# Editing a minibinder against a DUF2584 protein

The target, a DUF2584 domain-containing protein from Bacillales (possibly one domain of it): MGFSIEVNGEIVTHNQAERLGDRSFRLVKDGYHLYPLDSKVDIQIEEQKPPFGTAVITKVEWSSGWTTLFYELVSLSSVN

The starting design, an 82-residue minibinder: LSEAEQKLLLTIKAVEVGMKVAEELLKEIGAEKVEEIILTLEPYKEEAEDPNYYRPRLTITLIIGGEEREYVIIVELKKEEQ

Folding the sequences together gives this model.
């Protein structure tokens, strides 16, 4: 069975990510998305906004027309 | 950067292989018996051996009668001679 998969270079959360642990998150996205694994990627709230940090994707799941991303935050752009 | 591109290409390959294996499994088992198919992709992390070595691990999970059956595929990129 074939399906379309969209390759993305950054994580766009739309504030929908669920925290699983201290720095671990899960994000469900419509459609099938693929990301670079085991590499730092920018993470941002919206497509046209600056990233708020970087993350490493540790797992991607595809089922029933959606993608579940699991990632670990590496750094945040925050006030020191 | 080019490391991330290489990992992405290998990851795409793993997904292609996994889809073909999933199709074969559905034929063997009977697609009507399968309640759900889940493809799970993770990096294989044996950094102690070679931190530059990347092998995506793809797991195909079939839900049949409420039970999970897992099939694991590991794909690695063959190093090109120079």
């Amino acid at each position: 069975m074939g399906f379309s998969i969209e390759v993305n270079g950054e994580i766009v959360t739309h504030n929908q990510a669920e925290r699983l642990g201290d720095r671990s998150f899960r994000l469900v996205k419509d459609g099938y998305h693929l990301y670079p694994l085991d590499s730092k990627v920018d993470i941002q709230i919206e497509e046209q906004k600056p990233p708020f940090g970087t993350a490493v994707i540790t797992k991607v799941e595809w089922s029933s027309g959606w993608t579940t991303l699991f990632y670990e935050l590496v750094s945040l752009s925050s006030v020191n | 950067l080019s490391e991330a591109e290489q990992k992405l290409l290998l990851t795409i390959k793993a997904v292609e292989v996994g889809m073909k294996v999933a199709e074969e499994l559905l034929k063997e088992i009977g697609a009507e018996k399968v309640e759900e198919i889940i493809l799970t992709l993770e990096p294989y992390k044996e950094e102690a051996e070679d931190p530059n070595y990347y092998r995506p691990r793809l797991t195909i999970t079939l839900i049949i009668g409420g039970e999970e059956r897992e099939y694991v595929i590991i794909v690695e990129l063959k190093k090109e001679e120079q």

The site includes the target's strand from Thr58 to Ser63 and its stretch from Leu34 to Val41, which is mostly loop. The binder meets it chiefly with its first strand and first helix. Nothing here is measured in a lab: the structures are computed, and each effect is judged from the modelled interface. Each mutant is made from, and compared with, the best design so far.

## Mutant 1: L41D

Q: Is L41D predicted to weaken the interaction between binder and target?

A: Yes, the predicted interaction is far weaker. Leu41, on the binder's first strand, rests against the target's Leu37 and Trp62 and forms a backbone hydrogen bond with its Val60. With aspartate, no reliable bound arrangement emerges. Burying a charge among these nonpolar side chains probably costs too much. The starting design stays.

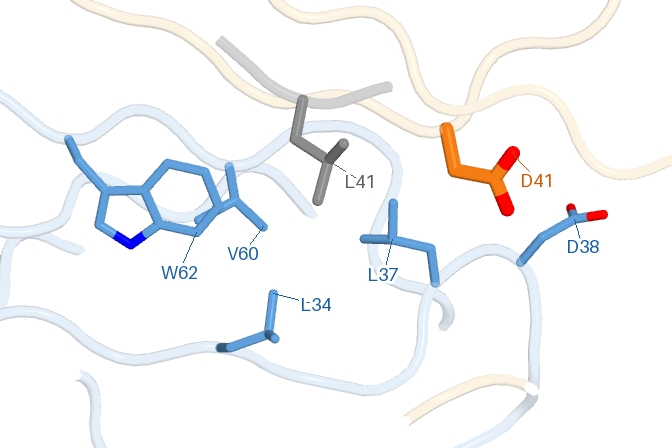
L41D laid onto the earlier design's pose near target Leu37, Val60 and Trp62, with the old side chain gray, the new one orange and target residues blue. These views use one predicted model apiece and draw its polar contacts as dashes; a bond that most other predictions lack is treated as absent in the text.

## Mutant 2: L39E

Q: Does the L39E variant enhance predicted binding?

A: No, predicted binding is about the same. Like leucine, glutamate at this binder strand position lies against the target's Trp62 and hydrogen-bonds with it backbone to backbone. That bond needs no particular side chain, and glutamate's methylene groups may supply enough packing. Leu39 stays.

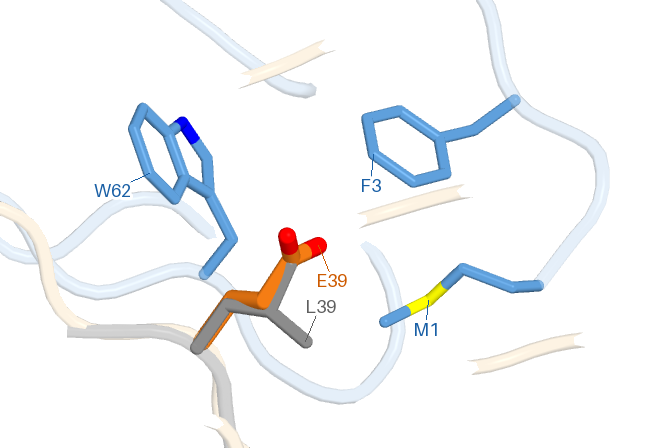
L39E beside target Met1, Phe3 and Trp62.

## Mutant 3: E36W

Q: Does E36W impair binding in the model?

A: Yes, modelled binding is impaired. Glu36, on the binder's first strand, hydrogen-bonds to the target's Ser63. Tryptophan also bonds to Ser63 and adds contact with the target's Ser64, so the contacts do not explain the loss. A large aromatic ring may suit this small, polar patch poorly. The edit is dropped.

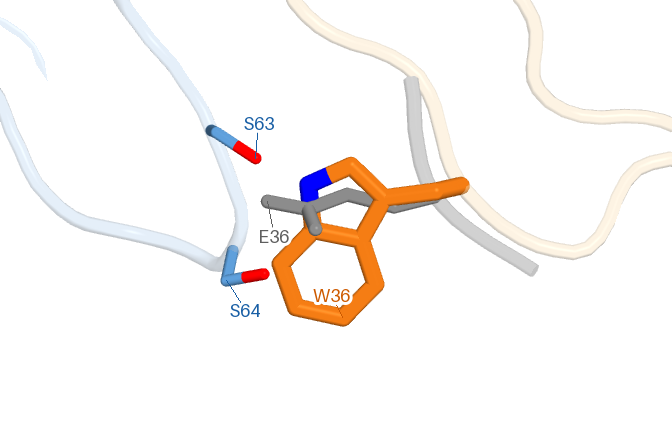
E36W beside target Ser63 and Ser64.

## Mutant 4: A4V

Q: Does A4V weaken the predicted interaction?

A: No, the predicted interaction is essentially unaffected. Ala4, early in the binder's first helix, has no consistent hold on the target. Valine reaches the target's Ser39, and the binder's Ile12 gains contact with target Leu34, but these additions seem too modest to matter. The edit is not kept.

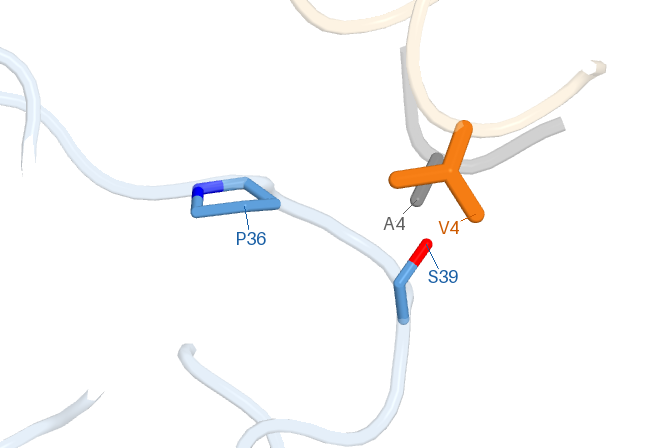
A4V beside target Pro36 and Ser39.

## Mutant 5: P43E

Q: Is the P43E variant expected to enhance binding?

A: No, expected binding is unaltered. Pro43, on the binder's first strand, sits against the target's Asp38. Glutamate puts a second negative charge near that aspartate, which would ordinarily be unfavorable. Its flexibility or the surrounding water may soften the repulsion. Pro43 remains.

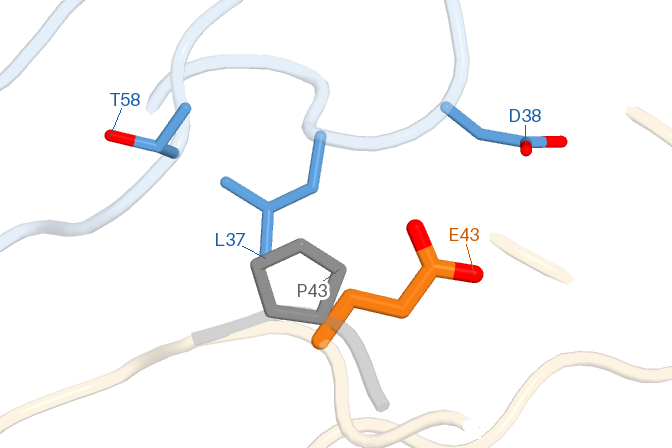
P43E beside target Leu37, Asp38 and Thr58.

## Mutant 6: M19L

Q: Does M19L impair predicted binding?

A: No, it improves predicted binding. Met19, in the binder's first helix, leans on the target's Phe3, whereas leucine makes no lasting target contact in this comparison. The contacts therefore do not account for the gain. Leucine might fit better within the binder itself. M19L is carried forward in the new best design so far.

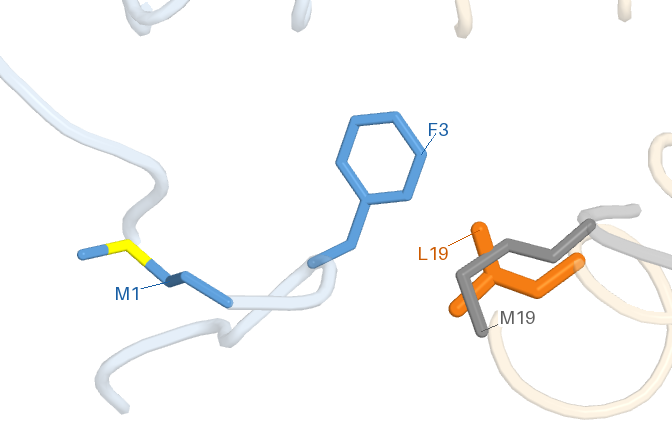
M19L near target Met1 and Phe3.

## Mutant 7: L41P

Q: Does L41P weaken the modelled interaction?

A: Yes, it weakens the modelled interaction severely, and the binder cannot be placed with confidence. The binder's Leu41 contributes both packing on target Leu37 and Trp62 and backbone pairing with target Val60. Proline has no backbone NH to donate and fits strands badly, so it probably disrupts the pairing as well as the packing. Leu41 stays.

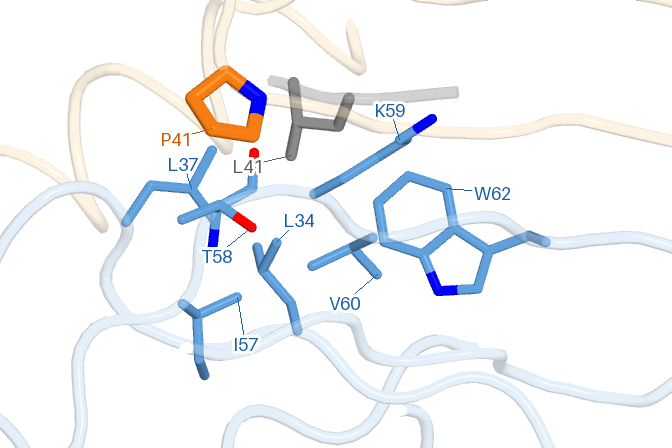
L41P laid onto the earlier design's pose near target Leu37, Val60 and Trp62.

## Mutant 8: A4K

Q: Does the A4K variant enhance computed binding?

A: Yes, it enhances computed binding. The binder's Ala4 only grazes the target's Pro36 and Ser39. Lysine lies against both and hydrogen-bonds to the backbone of target Lys40. Since valine made little difference here, the benefit plausibly comes from a longer chain with a hydrogen-bond donor at its tip. A4K joins M19L in the best design so far.

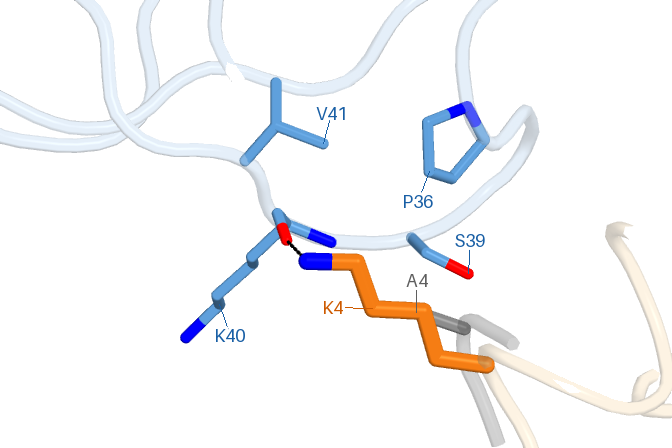
A4K beside target Pro36, Ser39 and Lys40.

## Mutant 9: L19I

Q: Is L19I predicted to impair binding?

A: No, predicted binding is left intact. In the current design the binder's Leu19 does touch the target's Phe3, and isoleucine does likewise. The two side chains are alike in size and nonpolar character, which is probably why they are interchangeable. Leu19 is retained.

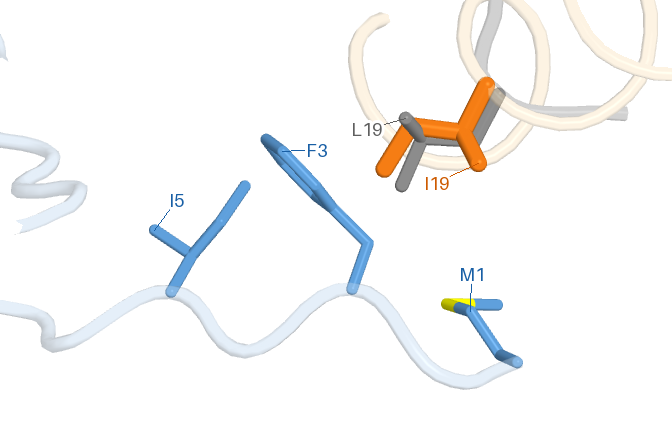
L19I beside target Met1, Phe3 and Ile5.

## Mutant 10: K45S

Q: Is K45S expected to weaken the interaction?

A: No, the expected interaction hardly changes. Lys45, in the loop after the binder's first strand, forms a salt bridge with the target's Asp38, and serine makes no regular target contact. The bridge thus appears dispensable, as charge pairs competing with water often are. With nothing gained, Lys45 stays.

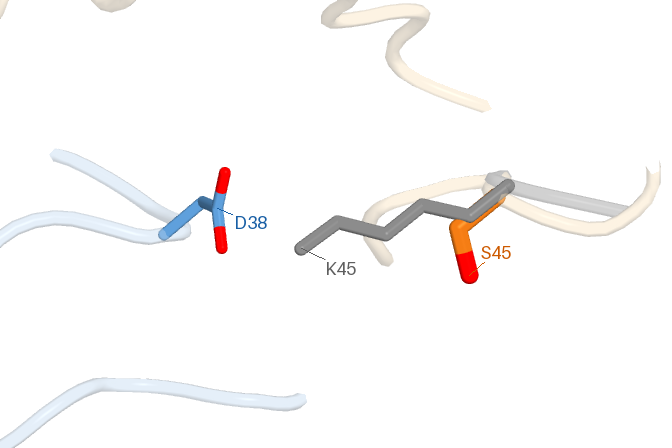
K45S near target Asp38.

## Mutant 11: L41G

Q: Does the L41G variant enhance modelled binding?

A: No, it greatly reduces modelled binding. Glycine keeps the backbone bond to target Val60 but loses leucine's packing on target Leu37. The binder's Lys4 also lets go of target Ser39 and Lys40, and its Thr40 loses a hydrogen bond to target Glu61. A new contact between binder Ile12 and target Leu34 does not compensate.

Together with the aspartate and proline results, this suggests that position 41 needs a substantial nonpolar side chain as well as its backbone bond. The edit is discarded.

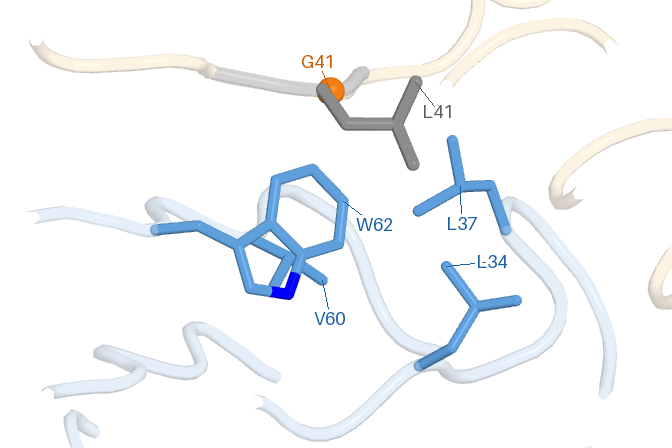
L41G beside target Leu34, Leu37, Val60 and Trp62.

## Mutant 12: T40V

Q: Does T40V impair computed binding?

A: No, computed binding holds about level. Thr40, on the binder's first strand, lies against the target's Lys59 and Glu61 and hydrogen-bonds to the latter. Valine keeps the packing but loses that bond, and the backbone bond from binder Ile37 to target Ser63 also goes. The branched shape that threonine and valine share may matter more than the hydroxyl. Thr40 remains.

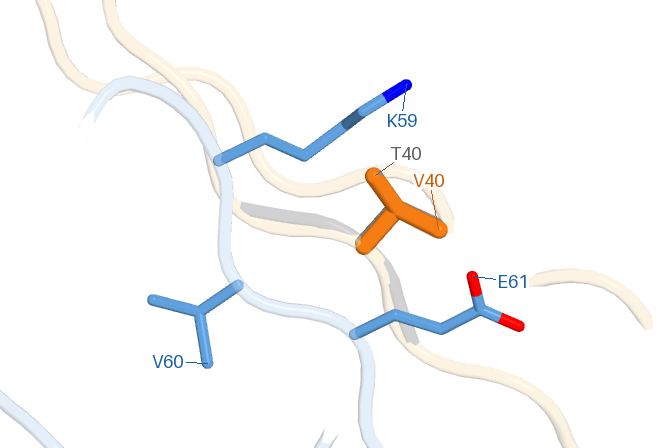
T40V beside target Lys59, Val60 and Glu61.

## Mutant 13: I12V

Q: Does I12V weaken the interaction in the model?

A: No, the modelled interaction is much the same. Ile12, in the binder's first helix, merely brushes the target's Leu34, as does valine. Removing one carbon from so marginal a contact presumably costs little. The best design so far is unchanged.

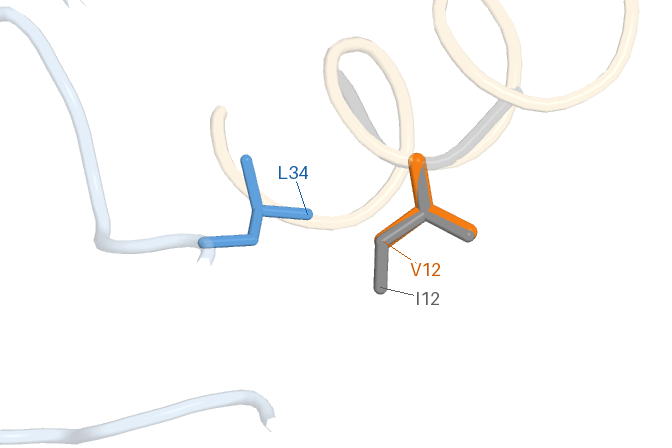
I12V near target Leu34.

## Mutant 14: L19Y

Q: Is the L19Y variant predicted to enhance binding?

A: No, it reduces predicted binding. Tyrosine, like leucine, meets the target's Phe3, and the binder's Val15 now does too. However, binder Lys7 loses its hydrogen bond to the backbone of target Asp38, binder Thr40 its bond to target Glu61, and binder Tyr54 its contact with target Leu37.

The bulky ring may nudge the binder out of position. All four residues tried at position 19 can touch Phe3, so compact shape seems to count for more than that contact. Leu19 stays.

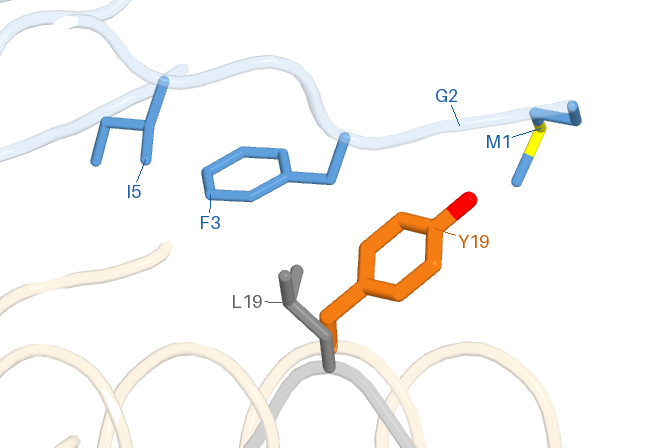
L19Y beside target Met1, Phe3 and Ile5.

## Mutant 15: P56A

Q: Does P56A impair modelled binding?

A: No, it improves modelled binding by a wide margin. Neither proline nor alanine at this position in the binder's second strand has a stable target contact, so the effect appears indirect. The binder's Lys4 trades its contacts with target Ser39 and Lys40 for a hydrogen bond to the backbone of target Gly9. Binder Lys7 gains packing on target Pro36 and Asp38, while binder Tyr54 leaves target Leu37.

Removing proline may let the strand take a more regular shape and the helix settle better, though the contacts cannot establish this. P56A joins M19L and A4K in the best design so far.

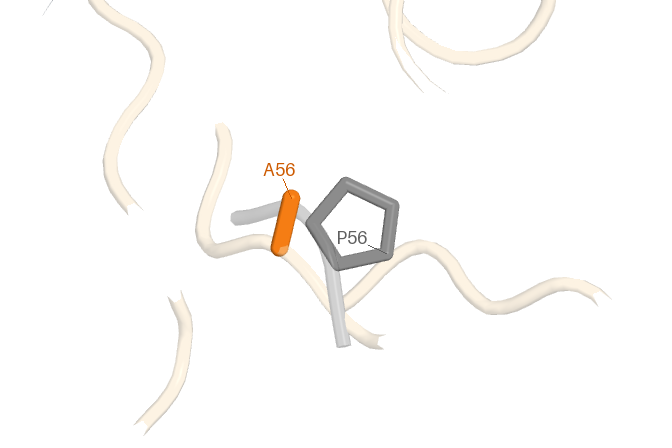
P56A, with no target residue close enough to be drawn.

## Mutant 16: K45Y

Q: Is K45Y predicted to weaken the interaction?

A: Yes, it weakens the predicted interaction. Tyrosine replaces the binder loop's salt bridge to target Asp38 with a hydrogen bond and packing on the same residue, and binder Glu36 gains a bond to target Ser64. These contacts do not explain the decline. Serine lost the bridge harmlessly in an earlier design, so the ring's bulk is a likelier cause than the missing charge. Lys45 stays.

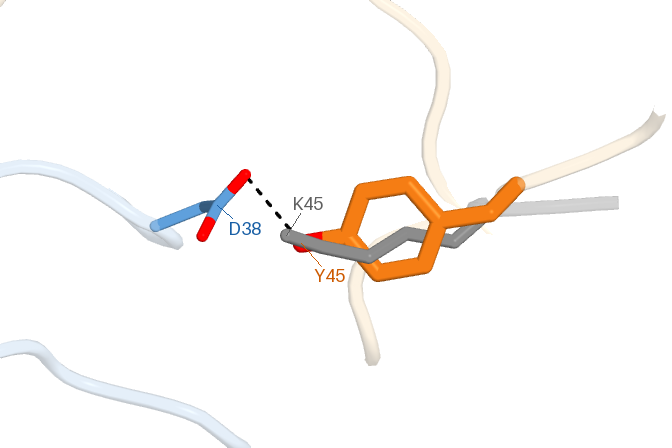
K45Y beside target Asp38.

## The final design

The best design overall carries A4K, M19L and P56A. It is predicted to bind far better than the starting design, with a confidently modelled interface.

Its sequence: LSEKEQKLLLTIKAVEVGLKVAEELLKEIGAEKVEEIILTLEPYKEEAEDPNYYRARLTITLIIGGEEREYVIIVELKKEEQ

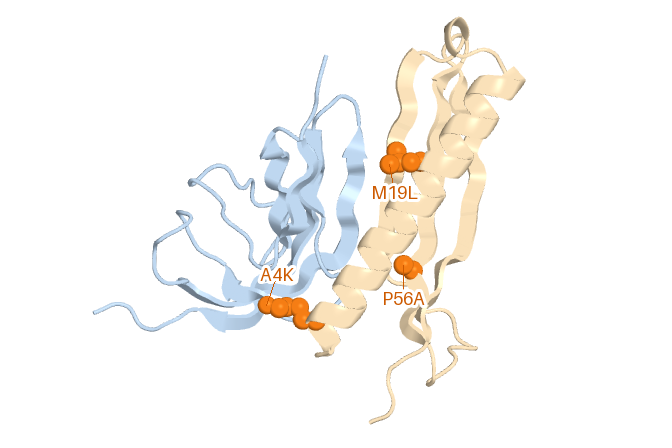
The whole final complex, with the target pale blue, the binder pale orange and the side chains that differ from the start as orange spheres.

## What this target wants from a binder

The predictions favor a binder strand paired with the target's Val60 to Ser63, through the backbones of binder Ile37, Leu39 and Leu41. Leu41 is the most sensitive position tested, and its nonpolar side chain fits against target Leu37 and Trp62. Positions 39 and 40 are more forgiving, accepting glutamate and valine respectively, and position 43 tolerates glutamate.

The binder's first helix supplies the rest of the main interface. Position 4 favors a long hydrogen-bond donor such as lysine, which reaches the target's loop backbone. Binder Lys7, Leu8 and Thr11 cover the target's Leu34 to Asp38 stretch, and Thr11 and Val15 rest on target Trp62, although none of these four was edited. Position 19 favors leucine or isoleucine, and away from the interface, position 56 favors alanine over proline.

The predictions argue against aspartate, proline or glycine at binder position 41, and against the large aromatic side chains tried at 19, 36 and 45, even where they add contacts.